How can a small protein cover a patch of exposed hydrophobic side chains while also satisfying the charges around it? That was the problem posed by a site, made largely of loops, on molybdenum cofactor guanylyltransferase from Gammaproteobacteria. All structures and binding effects here were predicted by computer, and none was measured.

Target sequence: MTPLNGLILTGGYSRRMGQDKALIDLEGMTLLDRTYNLLSPFVEQVYVSIRHDQINDVKRAQYPLIIDQVGYAGPIAGILSAGDYDPHSGWLVVACDMPFLDSQTIDQLIHARNLETTATLFQSIDESGVEPLCAIYEPRFFSAISSDSKLIKNASPRETLSKMDLEILNPLNPDALLSANVSIEEITNRPG

Starting minibinder, 63 residues: MSEPVAEVNGVPIRNPALELVLDVLYSRGSDETIAEFIRENAEEQASMTLEELHARAKEFLAR

The predicted pose of the binder on its target:
């Protein structure tokens, strides 16, 4: 059986709160802490993805760390680094800025896991594609990229995934996938 | 007194849970719905949990 590890992506910044999203505190726990606790029962080990400039971050360092791969930017850097860390593992990859993510949603991914595909993931909330930041990436995903680096060259994670065999689900709880990306200032400054 | 995490129409938002719930309203509601929700909930925001505010937002969207 292909093992499953977890990776928490922590690179987000809240423009609205002027701070690192991972460290937003809700009732005494950071979003990072909440995400770690959510994933931990489902996987062998949970790791926290960090950028090189975060190496001295005490809050992230309380968890096992994987340093983002050099030469890539954004969430793909963390995802690829997990594959390099253990190329024989599936990786449950979750961004920590999804405050409504719940165990039901994680359970959906795990039950639908398909080792004959490169990834198991959800249709995005706006149905414009797939949600790459709450997904299971299989060893086949990493092998495909190693065999053809053009799959990720100048491509978004969604563009890369569009070229691959996927197991795509509809979320039972669509609020689970909402991210903390909307600024109140942007809302109040809209024309009209 | 804690620092606001955001401000909307001169109303300080001090509870991060309210700020995060606004993403639900933005994704599904109108600017007017968001403004009305903030007006109705800003005074009690300090005592409400994420779960409570999320439930309130879902009720608001059902109006």
């Amino acid at each position: 059986m292909t093992p499953l590890n977890g990776l928490i992506l922590t690179g987000g910044y809240s423009r609205r709160m002027g701070q690192d999203k991972a460290l937003i505190d809700l009732e005494g726990m950071t979003l990072l802490d909440r995400t770690y606790n959510l994933l931990s029962p489902f996987v062998e080990q949970v790791y926290v993805s960090i950028r090189h400039d975060q190496i001295n971050d005490v809050k992230r360092a309380q968890y096992p760390l994987i340093i983002d791969q050099v030469g890539y930017a954004g969430p793909i850097a963390g995802i690829l680094s997990a594959g390099d860390y253990d190329p024989h593992s599936g990786w449950l990859v979750v961004a920590c800025d999804m405050p409504f993510l719940d165990s039901q949603t994680i359970d959906q991914l795990i039950h639908a896991r398909n080792l004959e595909t490169t990834a198991t993931l959800f249709q995005s909330i706006d149905e414009s594609g797939v949600e790459p930041l709450c997904a299971i990436y299989e060893p086949r995903f990493f092998s495909a990229i190693s065999s053809d680096s053009k799959l990720i060259k100048n491509a978004s994670p969604r563009e890369t995934l569009s070229k691959m065999d996927l197991e795509i689900l509809n979320p039972l709880n669509p609020d689970a996938l909402l991210s903390a990306n909307v600024s109140i200032e942007e809302i109040t400054n809209r024309p009209g | 007194m804690s620092e606001p995490v955001a401000e909307v129409n001169g109303v300080p938002i001090r509870n991060p849970a309210l700020e995060l719930v606004l993403d639900v309203l933005y994704s599904r509601g109108s600017d007017e719905t968001i403004a009305e929700f903030i007006r109705e909930n800003a005074e009690e925001q300090a005592s409400m949990t994420l779960e409570e505010l999320h439930a309130r937002a879902k009720e608001f969207l059902a109006r």

At the start, binder helix 1 laid Leu20 against target Leu26, Leu31 and Pro99, and Val24 against target Phe100 and Leu178. Its Glu19 and Asp23 paired with target Arg16, while binder helix 3 brought Leu50 and His54 onto target Phe100. A script chose the swaps, always in the binder and always on the best design so far.

Round 1 set p.Glu19Ala, p.Ser27Pro and p.Ile34Leu against the starting design, and the advantage in predicted binding went to the variant. Binder Glu19 had held target Arg16 through a salt bridge and a backbone hydrogen bond; alanine kept only the packing against target Met17. Neither Pro27, in a binder loop, nor Leu34, in helix 2, made lasting contact. The binder shifted, bringing its Val24 onto target Pro99 and Ala180 and giving up salt bridges from its Arg28 and Asp31. Better hydrophobic seating may have outweighed those losses, though no single swap could be credited. All three were carried forward.

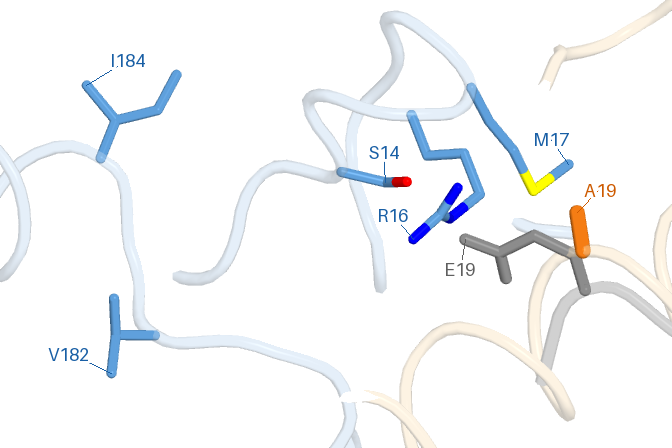
The p.Glu19Ala site, with the old side chain gray, the new one orange, and target residues including Arg16 and Met17 blue. The close-ups each come from a single predicted structure, whose polar contacts are dashed; the text follows the consensus of the predictions, so the two can differ.

Following p.Val5Ala, p.Ala17Leu and p.Glu51Ala in round 2, predicted binding was reduced. Val5 in binder strand 1 had rested on target Met17, while binder Ala17 and Glu51 had only grazed target Leu26 and Arg34, respectively. The variant could not be placed reliably, leaving the cause open, and was dropped.

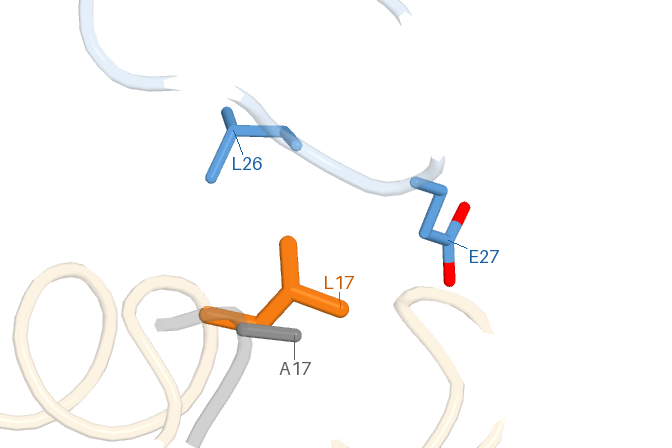
The p.Ala17Leu site beside target Leu26 and Glu27.

Round 3 tried p.Leu20Arg, p.Leu22Phe and p.Val24Met, all in helix 1: this variant was predicted to bind far worse. No dependable arrangement emerged. Arginine put a charge where leucine had met target Leu31 and Pro99, and methionine lengthened a side chain already surrounded by target residues. Either could have spoiled the fit, as could the added ring.

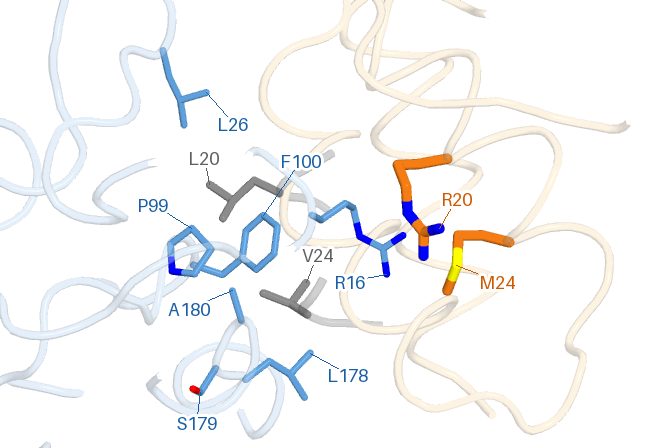
The p.Leu20Arg and p.Val24Met swaps laid onto the earlier pose, near target Leu26, Pro99, Phe100 and Leu178.

In round 4, modelled binding strength for p.Pro16Ser, p.Val24Ile and p.Lys58Asn seemed lower than for the best design so far. Binder Pro16 had touched target Met17, binder Val24 had filled the space by target Phe100, and Lys58 in binder helix 3 had paired with target Asp175. Neutral asparagine cannot form that salt bridge, but without a trustworthy pose the loss could not be traced.

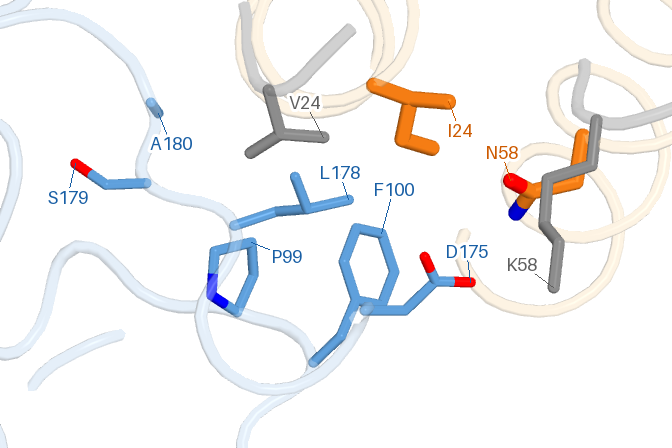
The p.Val24Ile and p.Lys58Asn swaps laid onto the earlier pose, near target Phe100, Asp175 and Leu178.

With p.Ala46Glu in place in round 5, computed binding was stronger than for the best design so far. This helix 2 position made no stable target contact before or after, and binder Asp23 lost some packing against target Arg16. The contacts did not explain the gain. The swap was kept.

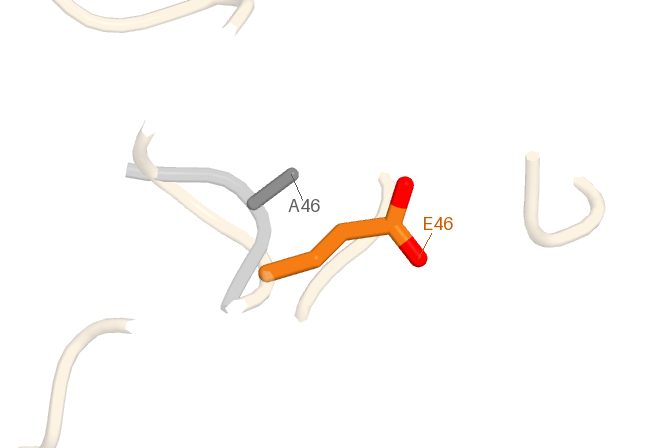
The p.Ala46Glu site, with no target residue near enough to draw.

Round 6 compared p.Ala17Met plus p.Leu20Asn with the best design so far, which held a large predicted advantage. Binder Leu20 had nestled among target Met17, Ile24, Leu26 and Leu31, and the variant found no convincing placement. A short polar amide probably suited that oily cluster poorly, though the bulkier methionine may also have contributed.

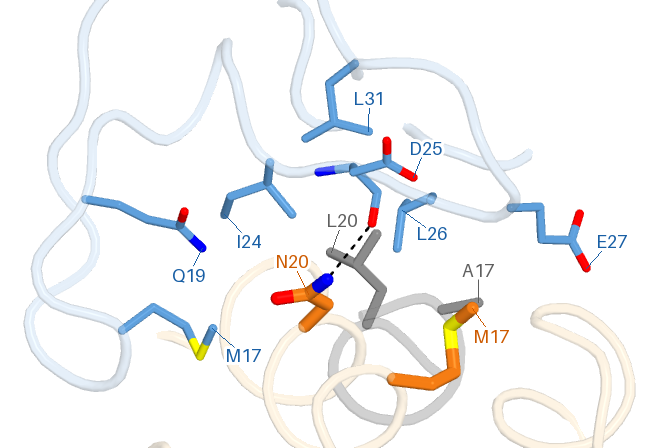
The p.Leu20Asn and p.Ala17Met sites with target Met17, Ile24, Leu26 and Leu31.

Following the loop swaps p.Tyr26Phe and p.Arg28Asp in round 7, predicted binding was greatly enhanced. One removed a hydroxyl and the other reversed a charge, yet neither position held the target before or after. Elsewhere, binder Leu22, Leu25 and Thr49 gained packing against target Arg16, Phe100 and Glu27, respectively, while binder Ala6 left target Met17. The benefit therefore looked indirect, perhaps arising from how the loop positioned its neighbours. Both swaps were carried forward.

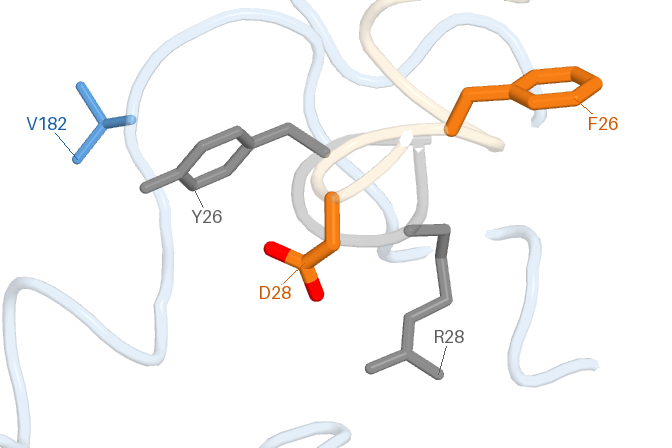
The p.Arg28Asp and p.Tyr26Phe sites with target Val182.

Round 8 tried p.Ala17Leu alone: the variant was expected to bind far worse. Leucine reached from helix 1 to pack against target Leu26, which alanine had only brushed. However, target Glu27 lost its packing with binder Thr49 and its backbone hydrogen bond with binder Leu50. The extra bulk may have wedged this edge open, at a cost greater than any relief from separating binder Glu51 and the like-charged target Glu27.

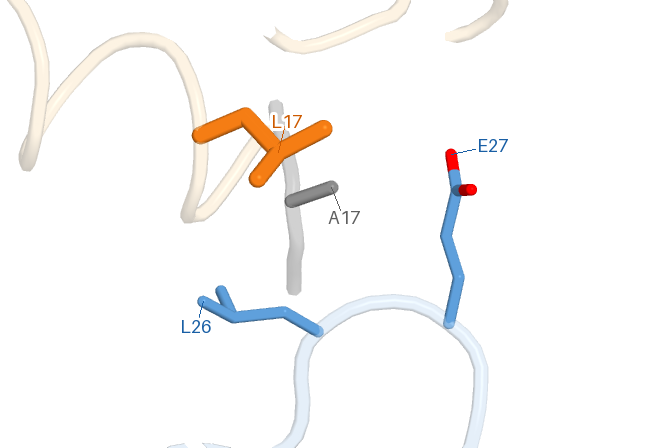
The p.Ala17Leu swap with target Leu26 and Glu27.

In round 9, predicted binding for p.Ala6Tyr, p.Val8Ser and p.Ala17Leu seemed far lower than for the best design so far. In binder strand 1, Ala6 had leaned on target Arg16 and Val8 had skimmed it. No reliable complex emerged, and because the leucine was harmful alone, the strand swaps could not be judged.

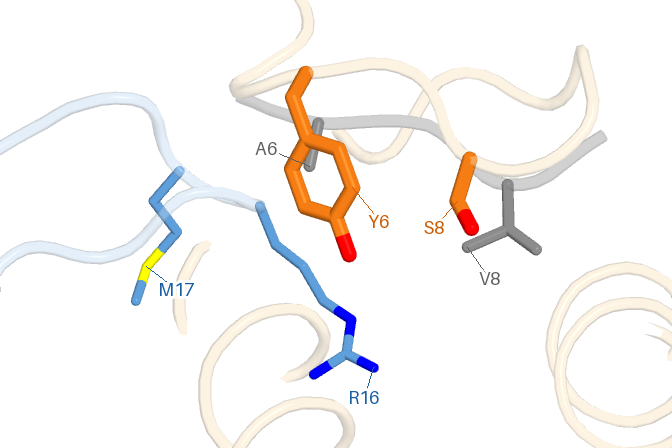
The p.Ala6Tyr and p.Val8Ser sites near target Arg16 and Met17.

With p.Ile13Lys and p.Val24Ile in place in round 10, modelled binding was far weaker. Lys13 in binder strand 2 found no lasting partner. Binder Ile24 kept valine's neighbours, target Pro99, Phe100, Leu178, Ser179 and Ala180. Despite gains elsewhere, binder Val5 came off target Met17, and binder Ala6 and Leu22 off target Arg16. Either the new charge or the extra carbon might have disturbed that flank.

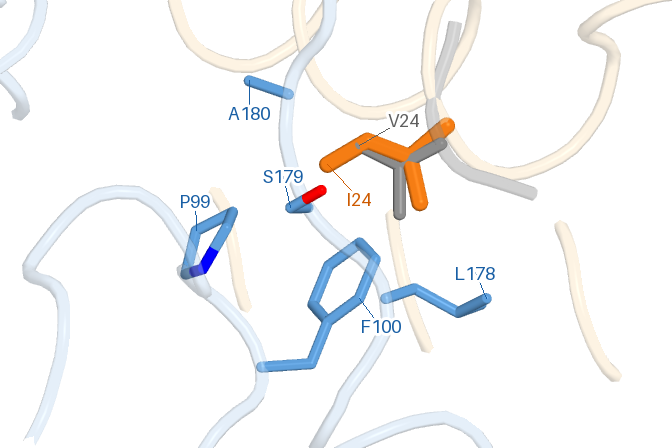
The p.Val24Ile site, with the old binder laid onto the new pose, among target Pro99, Phe100, Leu178 and Ala180.

Round 11 set p.Ala6Asp against the best design so far, and the predicted advantage stayed with the latter. Aspartate retained the strand's packing against target Arg16 and added a salt bridge, so the contacts did not explain the decline. Possibly a second acid at an arginine already paired with binder Asp23 did not repay the cost of shedding water.

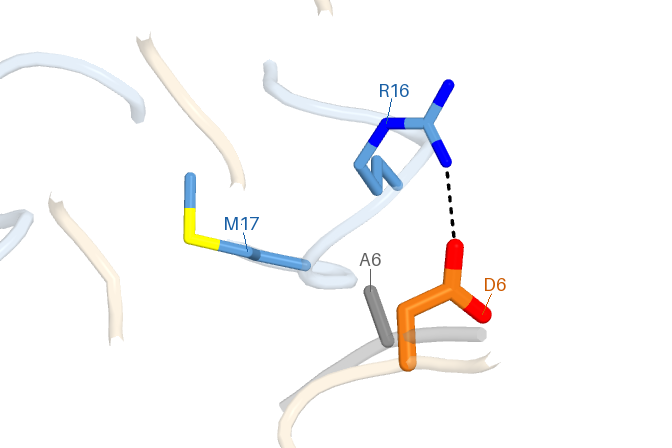
The p.Ala6Asp site beside target Arg16 and Met17.

Following p.Asp23Trp in round 12, computed binding was sharply reduced. This helix 1 aspartate had formed a salt bridge with target Arg16 and rested against target Ala180; tryptophan held on to nothing. Binder Ala6 and Leu22 also lost the arginine, suggesting that the charge pair had positioned it for them.

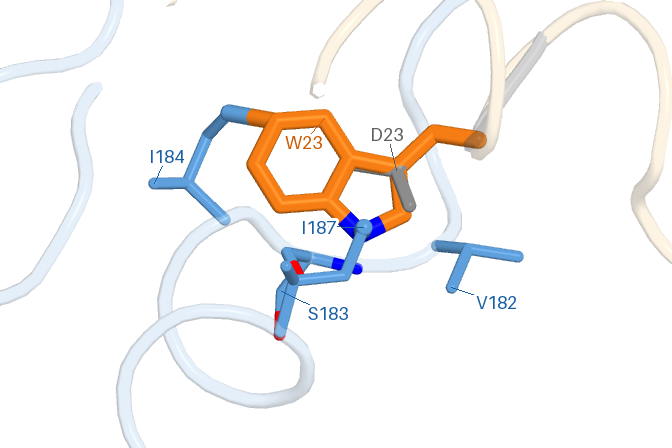
The p.Asp23Trp site, with the old binder laid onto the new pose, near target Val182, Ile184 and Ile187.

Round 13 tried p.Asp23Pro: the variant was predicted to bind far worse. Proline touched target Val182 instead of Arg16, the binder moved, and its Val5, Ala6 and Ala19 lost their packing around target Arg16 and Met17. Besides lacking charge, proline may have distorted helix 1.

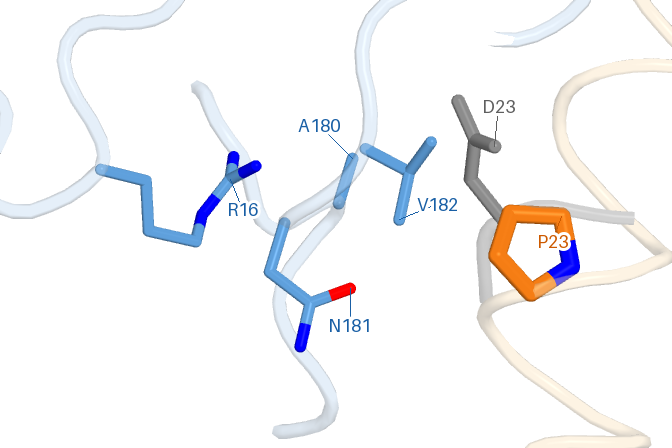
The p.Asp23Pro site with target Arg16, Ala180 and Val182.

In round 14, modelled binding strength for p.Ala19Val seemed lower than for the best design so far. Valine kept target Met17 and reached target Arg16, but binder Leu22 lost that arginine. A branched side chain may have crowded this spot, and valine also favors helices less than alanine does.

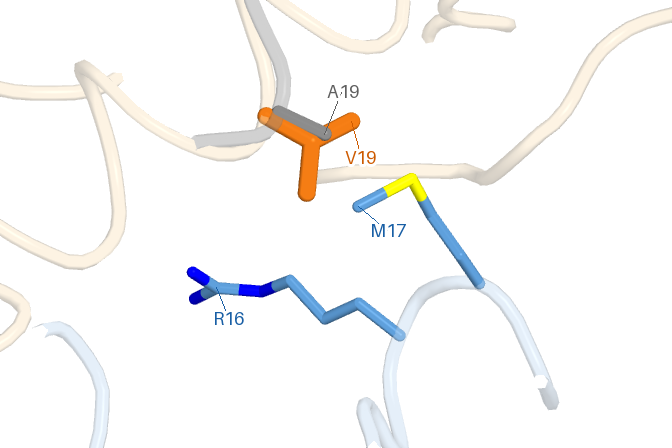
The p.Ala19Val site beside target Arg16 and Met17.

With p.His54Arg in place in round 15, predicted binding was about the same. Arginine preserved this helix 3 position's packing against target Phe100 and Asp175, and replaced a hydrogen bond to the aspartate with a salt bridge. Either side chain apparently served, and histidine stayed.

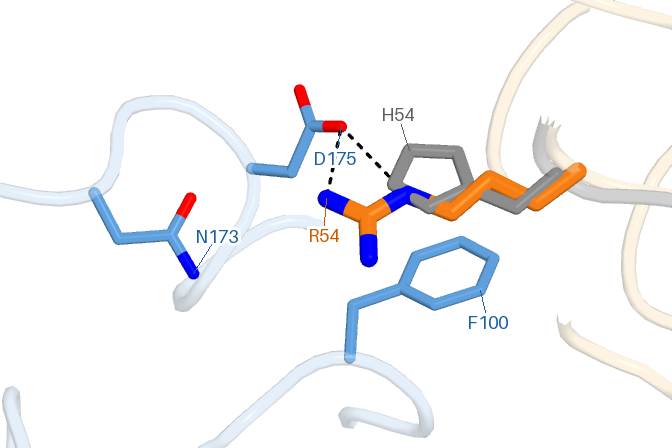
The p.His54Arg site with target Phe100, Asn173 and Asp175.

Round 16 weighed p.Ala19Leu, p.Leu20Gln and p.Leu34Phe against the best design so far, which kept a wide predicted lead. Binder Leu19 still met target Met17, and binder Phe34 made no persistent contact. Binder Gln20 touched target Leu26 and Pro99 but gave up target Met17, Ile24 and Leu31. Polarity in that hydrophobic cluster was again a plausible cause, though not isolated.

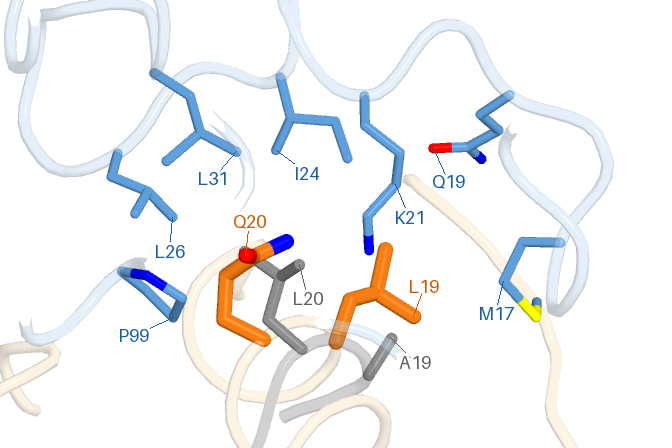
The p.Leu20Gln and p.Ala19Leu sites with target Met17, Ile24, Leu26, Leu31 and Pro99.

Following p.Asp23Phe in round 17, expected binding was greatly reduced. The ring lay against target Arg16 and Met17, but the salt bridge vanished, along with packing by binder Val5, Ala6 and Leu22. As with tryptophan and proline, losing the carboxylate seemed the likeliest explanation.

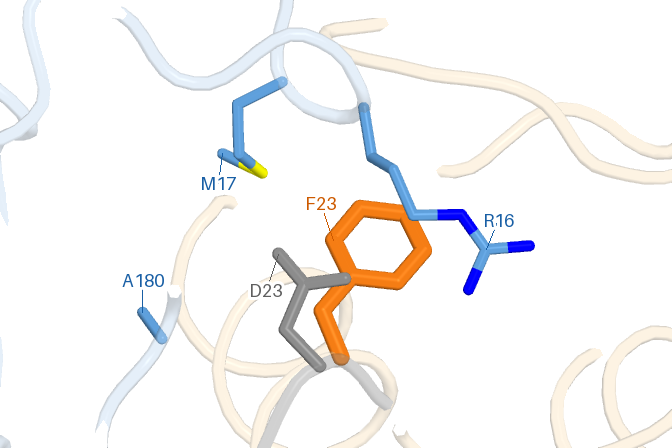
The p.Asp23Phe site with target Arg16, Met17 and Ala180.

The best design overall came from round 7 and carried p.Glu19Ala, p.Tyr26Phe, p.Ser27Pro, p.Arg28Asp, p.Ile34Leu and p.Ala46Glu. It was predicted to bind far better than the start, with a confidently modelled interface.

Final sequence: MSEPVAEVNGVPIRNPALALVLDVLFPDGSDETLAEFIRENAEEQESMTLEELHARAKEFLAR

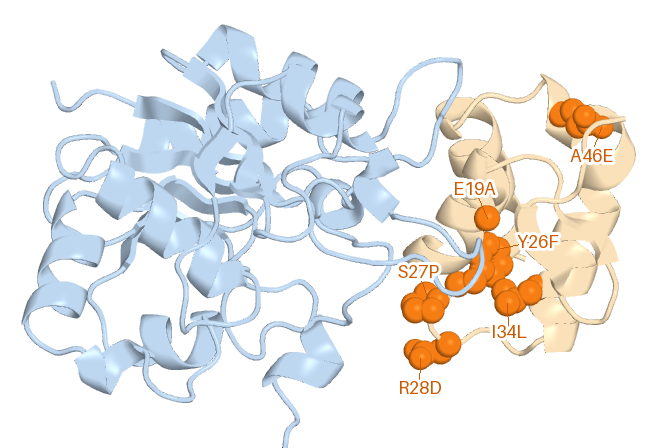
The whole final complex, with the target pale blue, the binder pale orange, and side chains that differ from the start as orange spheres.

For this target, the predictions favored a hydrophobic face on binder helix 1, with Leu20 against target Met17, Ile24, Leu26 and Leu31, and compact Val24 against target Pro99, Phe100 and Leu178 through Ala180. Replacements at both fared worse, though always alongside other swaps. The clearest preference was for binder Asp23 opposite target Arg16, flanked by nonpolar packing from binder Val5, Ala6, Ala19 and Leu22. On binder helix 3, Leu50 covered target Pro99 and Phe100, position 54 accepted histidine or arginine beside target Asp175, and binder Glu51 and Lys58 paired with target Arg34 and Asp175.

The predictions argued against bulk at binder positions 17 and 19, an acid at 6, aromatics or proline at 23 and, less certainly, polar side chains at 20. They favored preserving the central contacts while varying the loop after helix 1 and the parts of helix 2 that lie off the interface.